Mutating a minibinder against magnesium-dependent phosphatase-1

The target is magnesium-dependent phosphatase-1 from Tetranychidae: MKLTSLLRAAGKPRLAMIDLDFTLWPWGVDKFKMVPPYFKKDDGVYDSKGVKMEPFPEAEKALRLIKEHGIDLAAVSRSYYYHGGPVLLFYYGWSELFAHQEVFPARKTHHVTKLHEATGIPYSEMLLFDDEKRNIDDLSPLGVHCVEVNPNQGLTLNLVKKALESFGQLSGDQQQRAKIAG

The starting binder is: MKLMKEDLDKEEIEKEKKSVEDYKEFMKKLYEEAKSSGDKSKENKSFIKQYPLFIKNLESYLDYLSE

The two are predicted to dock like this:
């Protein structure tokens, strides 16, 4: 039995779905405040006007912390600029962190359904980090564990630690209740 | 503010599906050109490497529009 199978039995998510805009970086790619095309230079990523495109300061470390727990990452985005997010993930060197990228302009119930179909992972074993309440309202009824991201801070180490601790406690309680009931 | 599928009528949905299919064909042509170009820029390498992902995402959008 692999370590990841033991951690799953201990109430850890199997998939973490990560919103992009205002979660990993402080802009919306389809609002064109940062003007495409984007360019990778030796010292960073720049837009077409020469503005440096810096992600939130803890974004990379937070993503790596999730991966270190043996949890797969999926990028999920409703952006009408389908290429922006994936290009930025590539330029920041983060594409390899993501097992899945679902980027298309639909309600995120469709993204999560595609991920469920592709992986077989139950919704109750999925964790969402998203800055928009409407996405949380759409996915929570499916049984996805949703965590609201502050759009001024993005994804942080503290938020990830708290989310994983909360997930483990809720999953443990659900397993205990099921044992008691029967 | 961008319109979602539920704000579109059947004709508008079919137009959007056609537009996405046309864009996929355009992307295929760009991909073939990028591969044969000899362009060593990071931008061209990124596009070549990410092309399958871009197509998969467009197909996901077409699936959504077809529901």
């Amino acid at each position: 039995m692999k370590l990841t199978s033991l951690l799953r039995a201990a109430g850890k998510p199997r998939l973490a779905m990560i919103d992009l805009d205002f979660t990993l970086w402080p802009w919306g790619v389809d609002k064109f405040k940062m003007v495409p095309p984007y360019f990778k230079k030796d010292d960073g990523v720049y837009d077409s006007k020469g503005v440096k495109m810096e992600p939130f300061p803890e974004a990379e470390k937070a993503l790596r912390l999730i991966k270190e727990h043996g949890i797969d990452l999926a990028a999920v985005s409703r952006s009408y600029y389908y290429h922006g997010g994936p290009v930025l993930l590539f330029y920041y060197g983060w594409s390899e962190l993501f097992a899945h990228q679902e980027v298309f302009p639909a309600r995120k119930t469709h993204h999560v359904t595609k991920l469920h179909e592709a992986t077989g992972i139950p919704y109750s074993e999925m964790l969402l980090f998203d800055d928009e309440k409407r996405n949380i309202d759409d996915l929570s009824p499916l049984g996805v564990h949703c965590v609201e991201v502050n759009p001024n801070q993005g994804l942080t180490l503290n938020l990830v630690k708290k989310a994983l601790e909360s997930f483990g406690q809720l999953s443990g309680d659900q397993q205990q209740r099921a044992k008691i009931a029967g | 503010m961008k319109l979602m599928k539920e704000d579109l009528d059947k004709e508008e949905i079919e137009k959007e599906k056609k537009s996405v299919e046309d864009y996929k064909e355009f992307m295929k042509k760009l991909y073939e050109e990028a591969k044969s170009s000899g362009d060593k820029s990071k931008e061209n390498k990124s596009f070549i490497k990410q092309y399958p992902l871009f197509i998969k995402n467009l197909e996901s959008y077409l699936d959504y529009l077809s529901e």

All structures and outcomes here are computed predictions, and none has been tested experimentally.

The first mutant, N57Q with Y61F, ranks far worse than the start. In the binder's second helix, N57 hydrogen bonds to the backbone of target V103, and Y61 lies against target P105. Glutamine lengthens the reach of the amide and phenylalanine removes a hydroxyl. The mutant cannot be placed reliably on the target, and either change could be responsible.

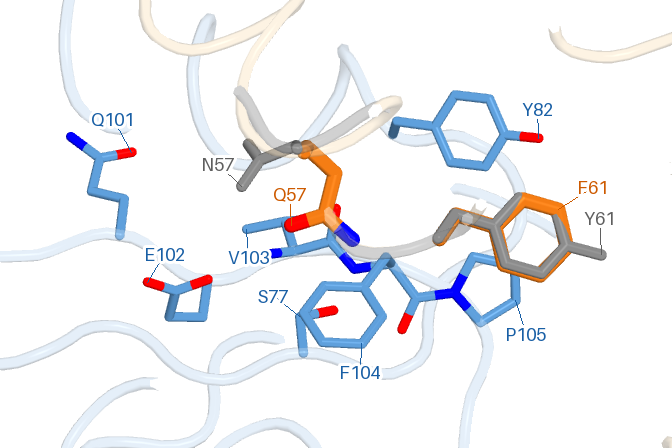
N57Q and Y61F overlaid on the earlier pose near target V103 and P105, with old side chains gray, new ones orange and target residues blue. These views use one predicted model apiece and draw its polar contacts as dashes; some don't hold up in repeat predictions, and the text doesn't count them.

S46L with N57I is computed to be strongly unfavorable, leaving the start as the running best. S46, also in the second helix, rests against target F90, where leucine needs more room. Isoleucine at 57 has no side-chain group that can bond to the target backbone. Both are plausible costs, but the pose is too uncertain to tell.

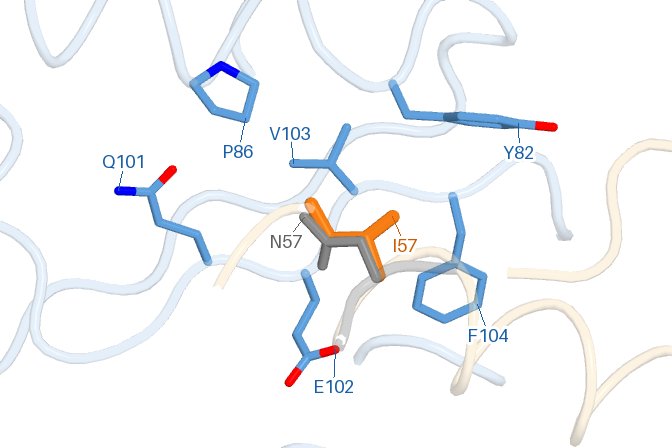
N57I overlaid on the earlier pose, beside target Q101, E102 and V103.

With E16L, V20E, E43L and N57Q, predicted affinity increases, and this mutant becomes the running best. The binder shifts on the target. In the first helix, E16 had no steady partner, whereas L16 meets target Y80 and Y82, whose rings suit a nonpolar side chain. E20 only grazes target Y82 and H83, and position 43 loses its contact with target F39. Q57 bonds to the backbone of target Q101 as well as V103, so glutamine is tolerated in this setting. The first helix gains contacts through E12 and K15, while the N-terminal loop loses those of K2, M4 and E6. No single mutation can be credited.

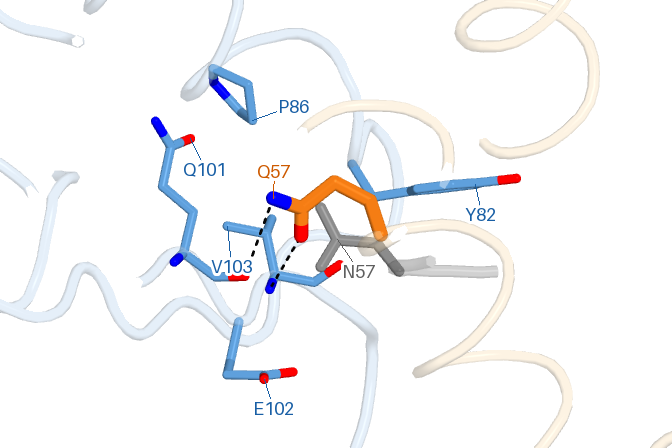
N57Q among target P86, Q101 and V103.

Adding L8D, D22R and K56L is expected to reduce affinity sharply, and no dependable pose emerges. Loop residue L8 touches target Y80, D22 in the first helix hydrogen bonds to target Y81, and K56 in the second forms a salt bridge with target E102. The mutations add a charge to the first contact, reverse the charge at the second and remove it from the third, so each may contribute.

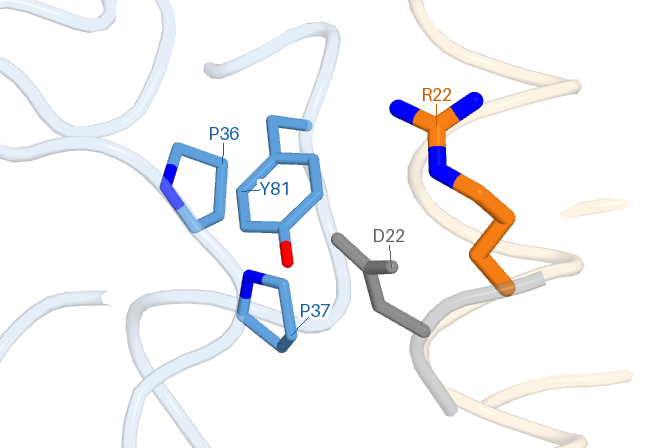
D22R overlaid on the earlier pose, near target P36, P37 and Y81.

The K15V and L53Y mutant ranks far below the running best. K15 lies along target D30, F32 and Y80 and bonds to the D30 backbone, which a valine side chain cannot do. L53, in the second helix, sits against target Q101, where tyrosine may be too bulky. The new placement is too uncertain to confirm either idea.

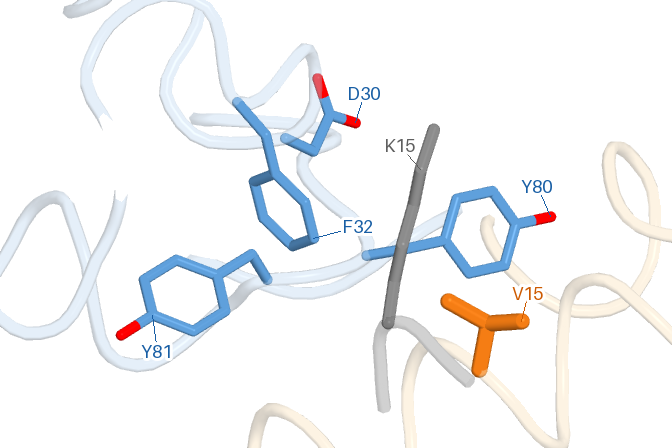
K15V overlaid on the earlier pose, with target D30, F32, Y80 and Y81.

For M4D, S46K and L53M, predicted affinity falls steeply and the pose becomes unreliable. Neither M4 nor S46 has a steady contact in the running best, and methionine keeps the nonpolar character of L53 beside target Q101. The contacts offer little explanation for so large a loss.

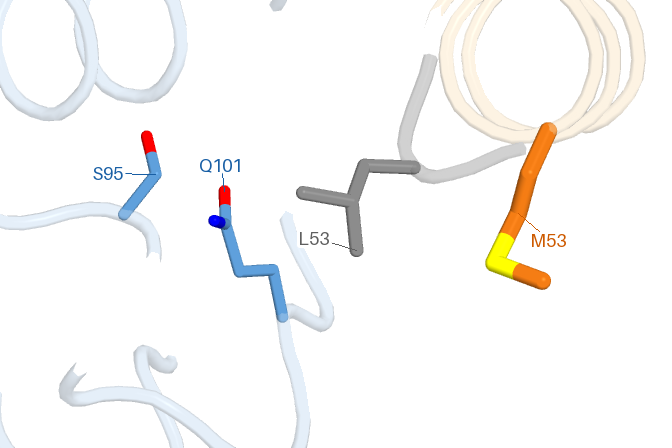
L53M overlaid on the earlier pose, next to target S95 and Q101.

L3K with Y23F is computed to be favorable, and both are carried forward. Position 3, in the N-terminal loop, has no steady partner before or after. In the first helix, F23 lies against target H83 as Y23 did. Binder D22 and F26 now also touch H83, and S19 trades some hydrogen bonding with it for packing. Losing the hydroxyl may let the helix settle around this histidine, though the effect of L3K is not separated.

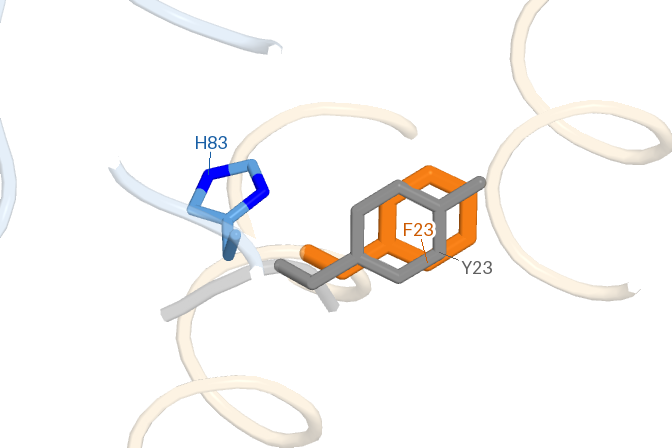
Y23F beside target H83.

The next mutant, K18L with Q50M, ranks worse. In the first helix, K18 touches target P36 and Y81, while L18 keeps Y81 and exchanges P36 for F32. In the second, Q50 meets target F90, and M50 reaches P86 as well. However, binder S19 returns to hydrogen bonding with target H83, F26 loses contact with H83, and Y64 leaves target F104. These losses may outweigh the new nonpolar contacts.

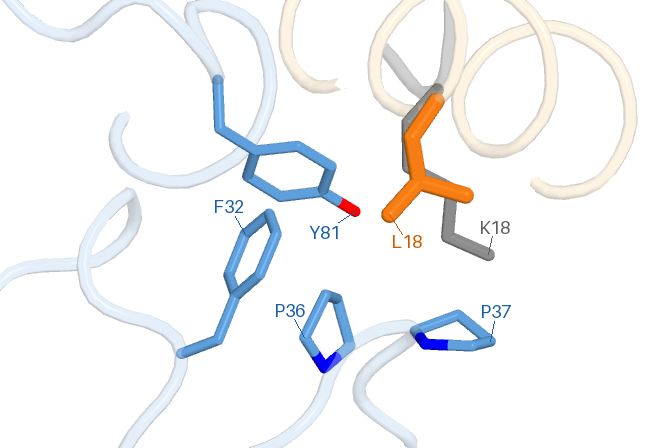
K18L with target F32, P36, P37 and Y81.

Predicted affinity decreases greatly with K18V and F23Y, and the binder has no well-defined position. Valine is probably too short to follow K18 along target P36 and Y81, and tyrosine returns the hydroxyl beside target H83. This fits a preference for F23 without isolating it.

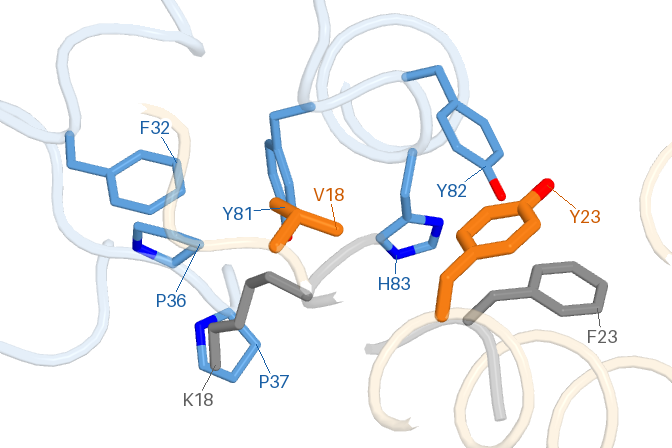
F23Y and K18V overlaid on the earlier pose, near target P36, Y81 and H83.

D63N and Y64G, at the end of the second helix, are together strongly unfavorable in the prediction. D63 forms a salt bridge with target K114, and Y64 covers target F104, A106 and H110. No trustworthy pose results, but asparagine lacks the charge, and glycine both removes the ring and tends to destabilize helices.

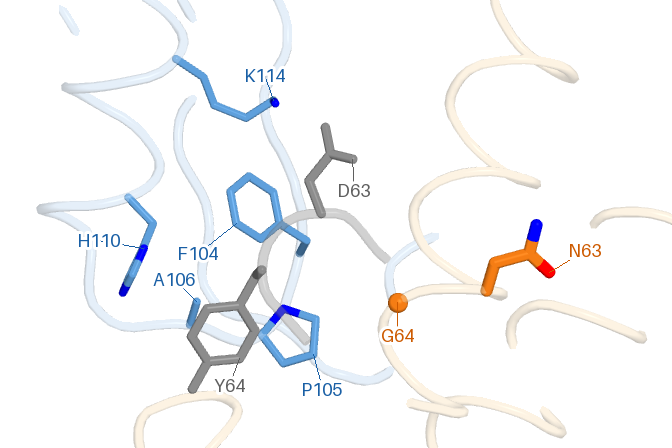
Y64G and D63N overlaid on the earlier pose, facing target F104, A106, H110 and K114.

The combination E12F, F23I and F26Y ranks much worse, with an uncertain placement. All are in the first helix. Phenylalanine cannot keep the side-chain hydrogen bond from E12 to target Y80, and isoleucine removes the ring beside target H83. F26 sits among target H83, V87, F90 and Y91, a largely nonpolar patch that may not accommodate a hydroxyl.

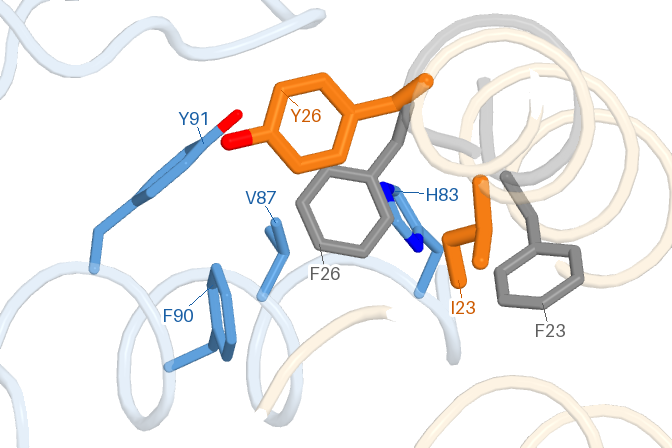
F26Y and F23I overlaid on the earlier pose, with target H83, V87, F90 and Y91.

Restoring starting residues with F23Y, L43E and Q57N is expected to reduce affinity greatly. Y23 adds a hydrogen bond to its contact with target H83, the previously unengaged position 43 touches target F39, and N57 adds a bond to the backbone of target V103. Yet the binder shifts, L8 and E12 leave target Y80, and K15 loses its bond to target D30. The local gains apparently fail to compensate.

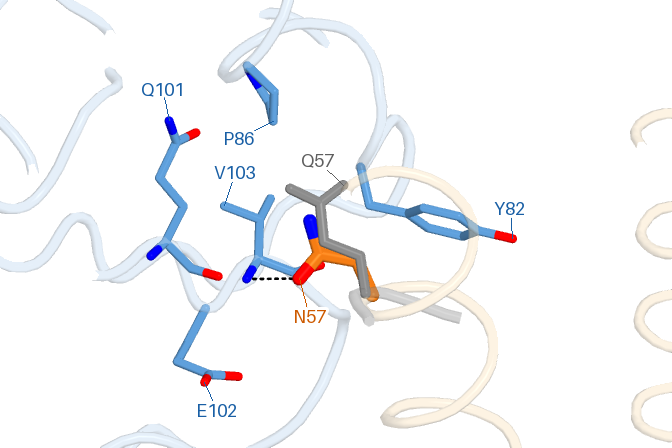
Q57N near target Q101, E102 and V103.

S19G, F26Y and Q50S yield a large drop in predicted affinity and no settled pose. S19 nestles against target Y81, Y82 and H83 and bonds to the backbone there, and glycine gives up that side chain. Serine at 50 may fall short of target F90. F26Y again accompanies a loss, though again alongside other mutations.

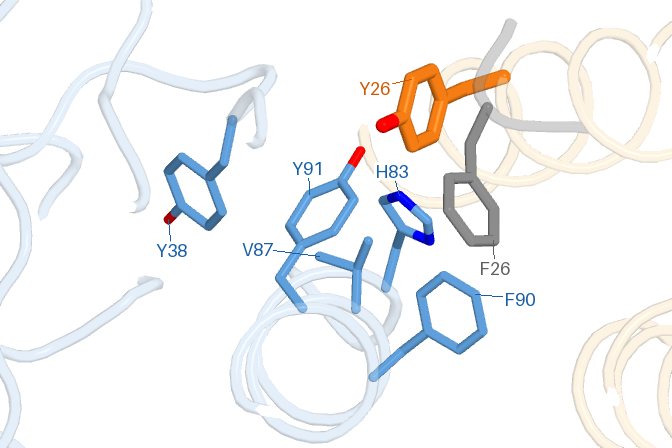
F26Y overlaid on the earlier pose, among target Y38, H83, V87, F90 and Y91.

K18V paired with F26L also ranks far worse. The binder cannot be located with confidence, but both mutations shrink side chains that touch the target, at P36 and Y81 for K18 and around V87 and F90 for F26. K18V has already appeared in a large loss, so leucine's own effect is unclear.

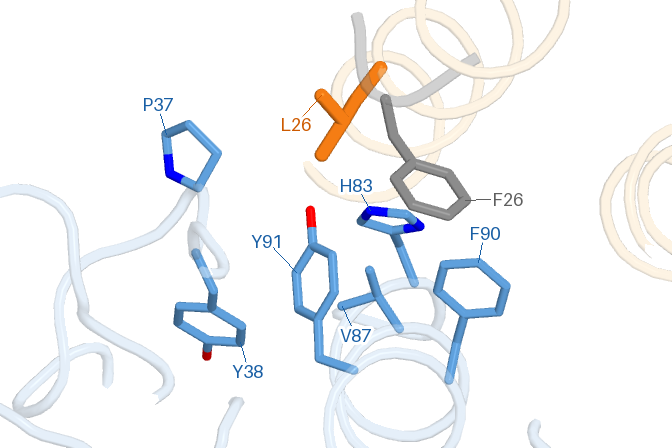
F26L overlaid on the earlier pose, with target H83, V87, F90 and Y91.

The mutant K18W, L53S and Y64L is computed to be highly unfavorable, and its pose is unresolved. Tryptophan may crowd target P36 and Y81, serine offers target Q101 less surface than L53, and leucine lacks the broad ring that Y64 lays over target F104, A106 and H110.

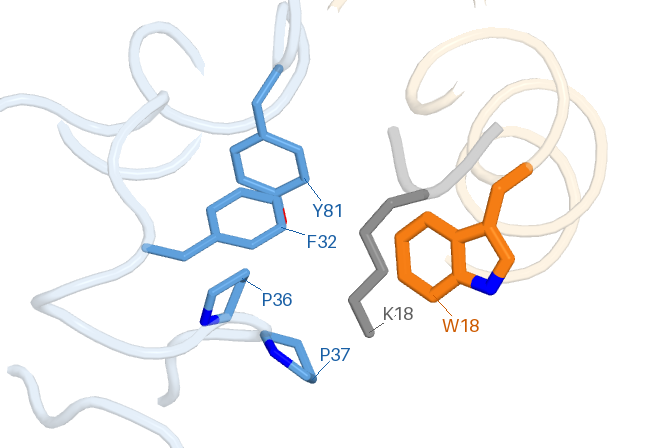
K18W overlaid on the earlier pose, near target F32, P36, P37 and Y81.

K15E, E20V and Q57N are together expected to enhance affinity, giving a new running best. The binder shifts again. E15 gives up the contacts of K15 with target D30, F32, Y80 and Y81, perhaps because its charge is repelled by D30. V20 sits against target Y82, which E20 only brushed. Q57 touched target V103, while N57 bonds to its backbone and also meets Q101. Binder L8, E12 and L16 leave target Y80, but K2 arrives there and M4 reaches target P105 and A106. Q57N was earlier part of a large loss, so its value seems to depend on the accompanying residues.

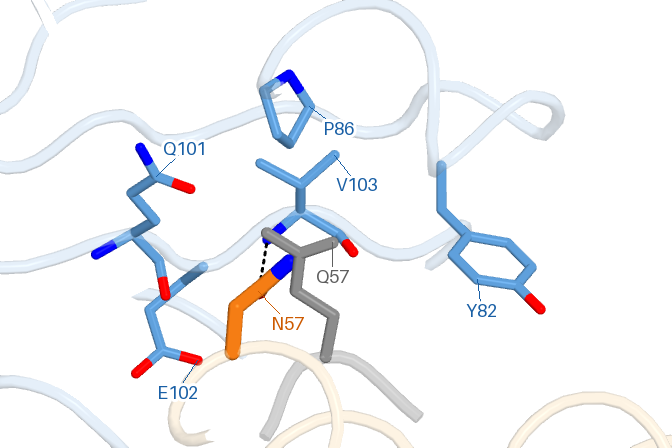
Q57N with target Y82, Q101 and V103.

S46V with N57Y ranks far worse and leaves the placement in doubt. S46 only skims target F90, so the likelier cause is the bulky tyrosine, which replaces the amide that bonds to the backbone of target V103.

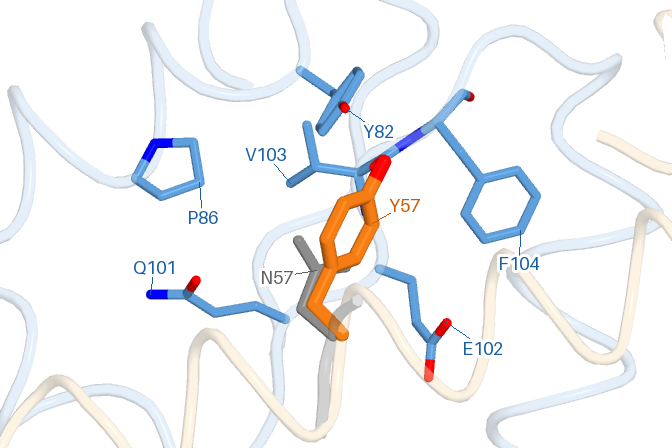
N57Y overlaid on the earlier pose, beside target Q101, V103 and F104.

With M4D, V20I and L43E, predicted affinity decreases. M4 spans target Y80, P105 and A106, whereas D4 keeps only a hydrogen bond to Y80. I20 touches target Y82 as V20 did. L43 rests on target K40 and F90, but E43 hardly reaches F90. Replacing nonpolar contacts with carboxylates probably explains the loss.

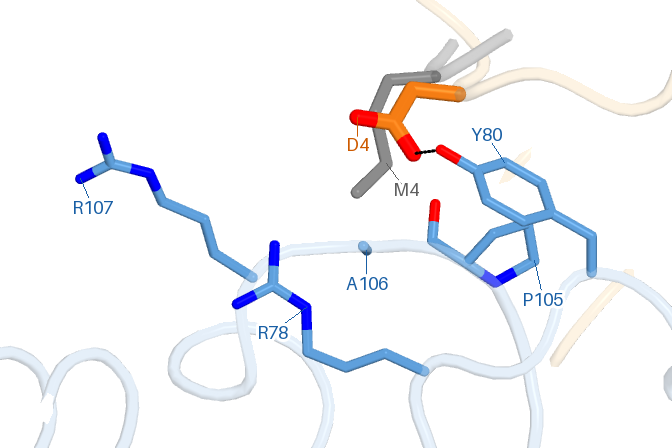
M4D near target Y80, P105 and A106.

The best design overall is the mutant made with K15E, E20V and Q57N. It ranks far better than the start, has a confidently predicted interface, and differs from the start by L3K, K15E, E16L, Y23F and E43L.

Its sequence is: MKKMKEDLDKEEIEELKKSVEDFKEFMKKLYEEAKSSGDKSKLNKSFIKQYPLFIKNLESYLDYLSE

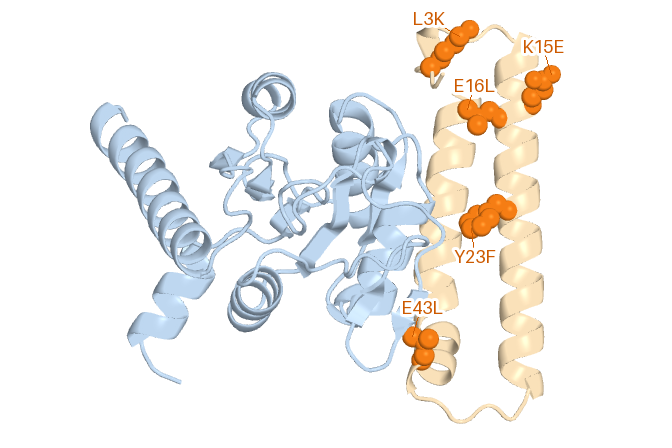
The final complex, with the target pale blue, the binder pale orange and side chains that differ from the start as orange spheres.

The predictions favor nonpolar side chains against this target's exposed rings: binder M4 at target Y80 and P105, V20 and L58 at Y82, F23 at H83, and L43, F47 and F54 at F90. Along the second helix they favor leucine at 53 beside target Q101, an amide at 57 that can bond to the V103 backbone, and tyrosines at 61 and 64 over target F104, P105 and A106. Polar pairs complete the interface, with binder S60 bonding to target E102, and D63 and E67 meeting target K114.

The predictions argue against carboxylates at binder positions 4 and 43, isoleucine or tyrosine at 57, and smaller side chains at 64. Returning the hydroxyl to 23 also fares poorly, as do the changes tried at 18, 26, 46 and 53, although 18 and 26 were tested in a pose that later shifted. Every mutant combines several mutations, so these preferences are inferences, and an added hydrogen bond is best weighed against the contacts lost elsewhere.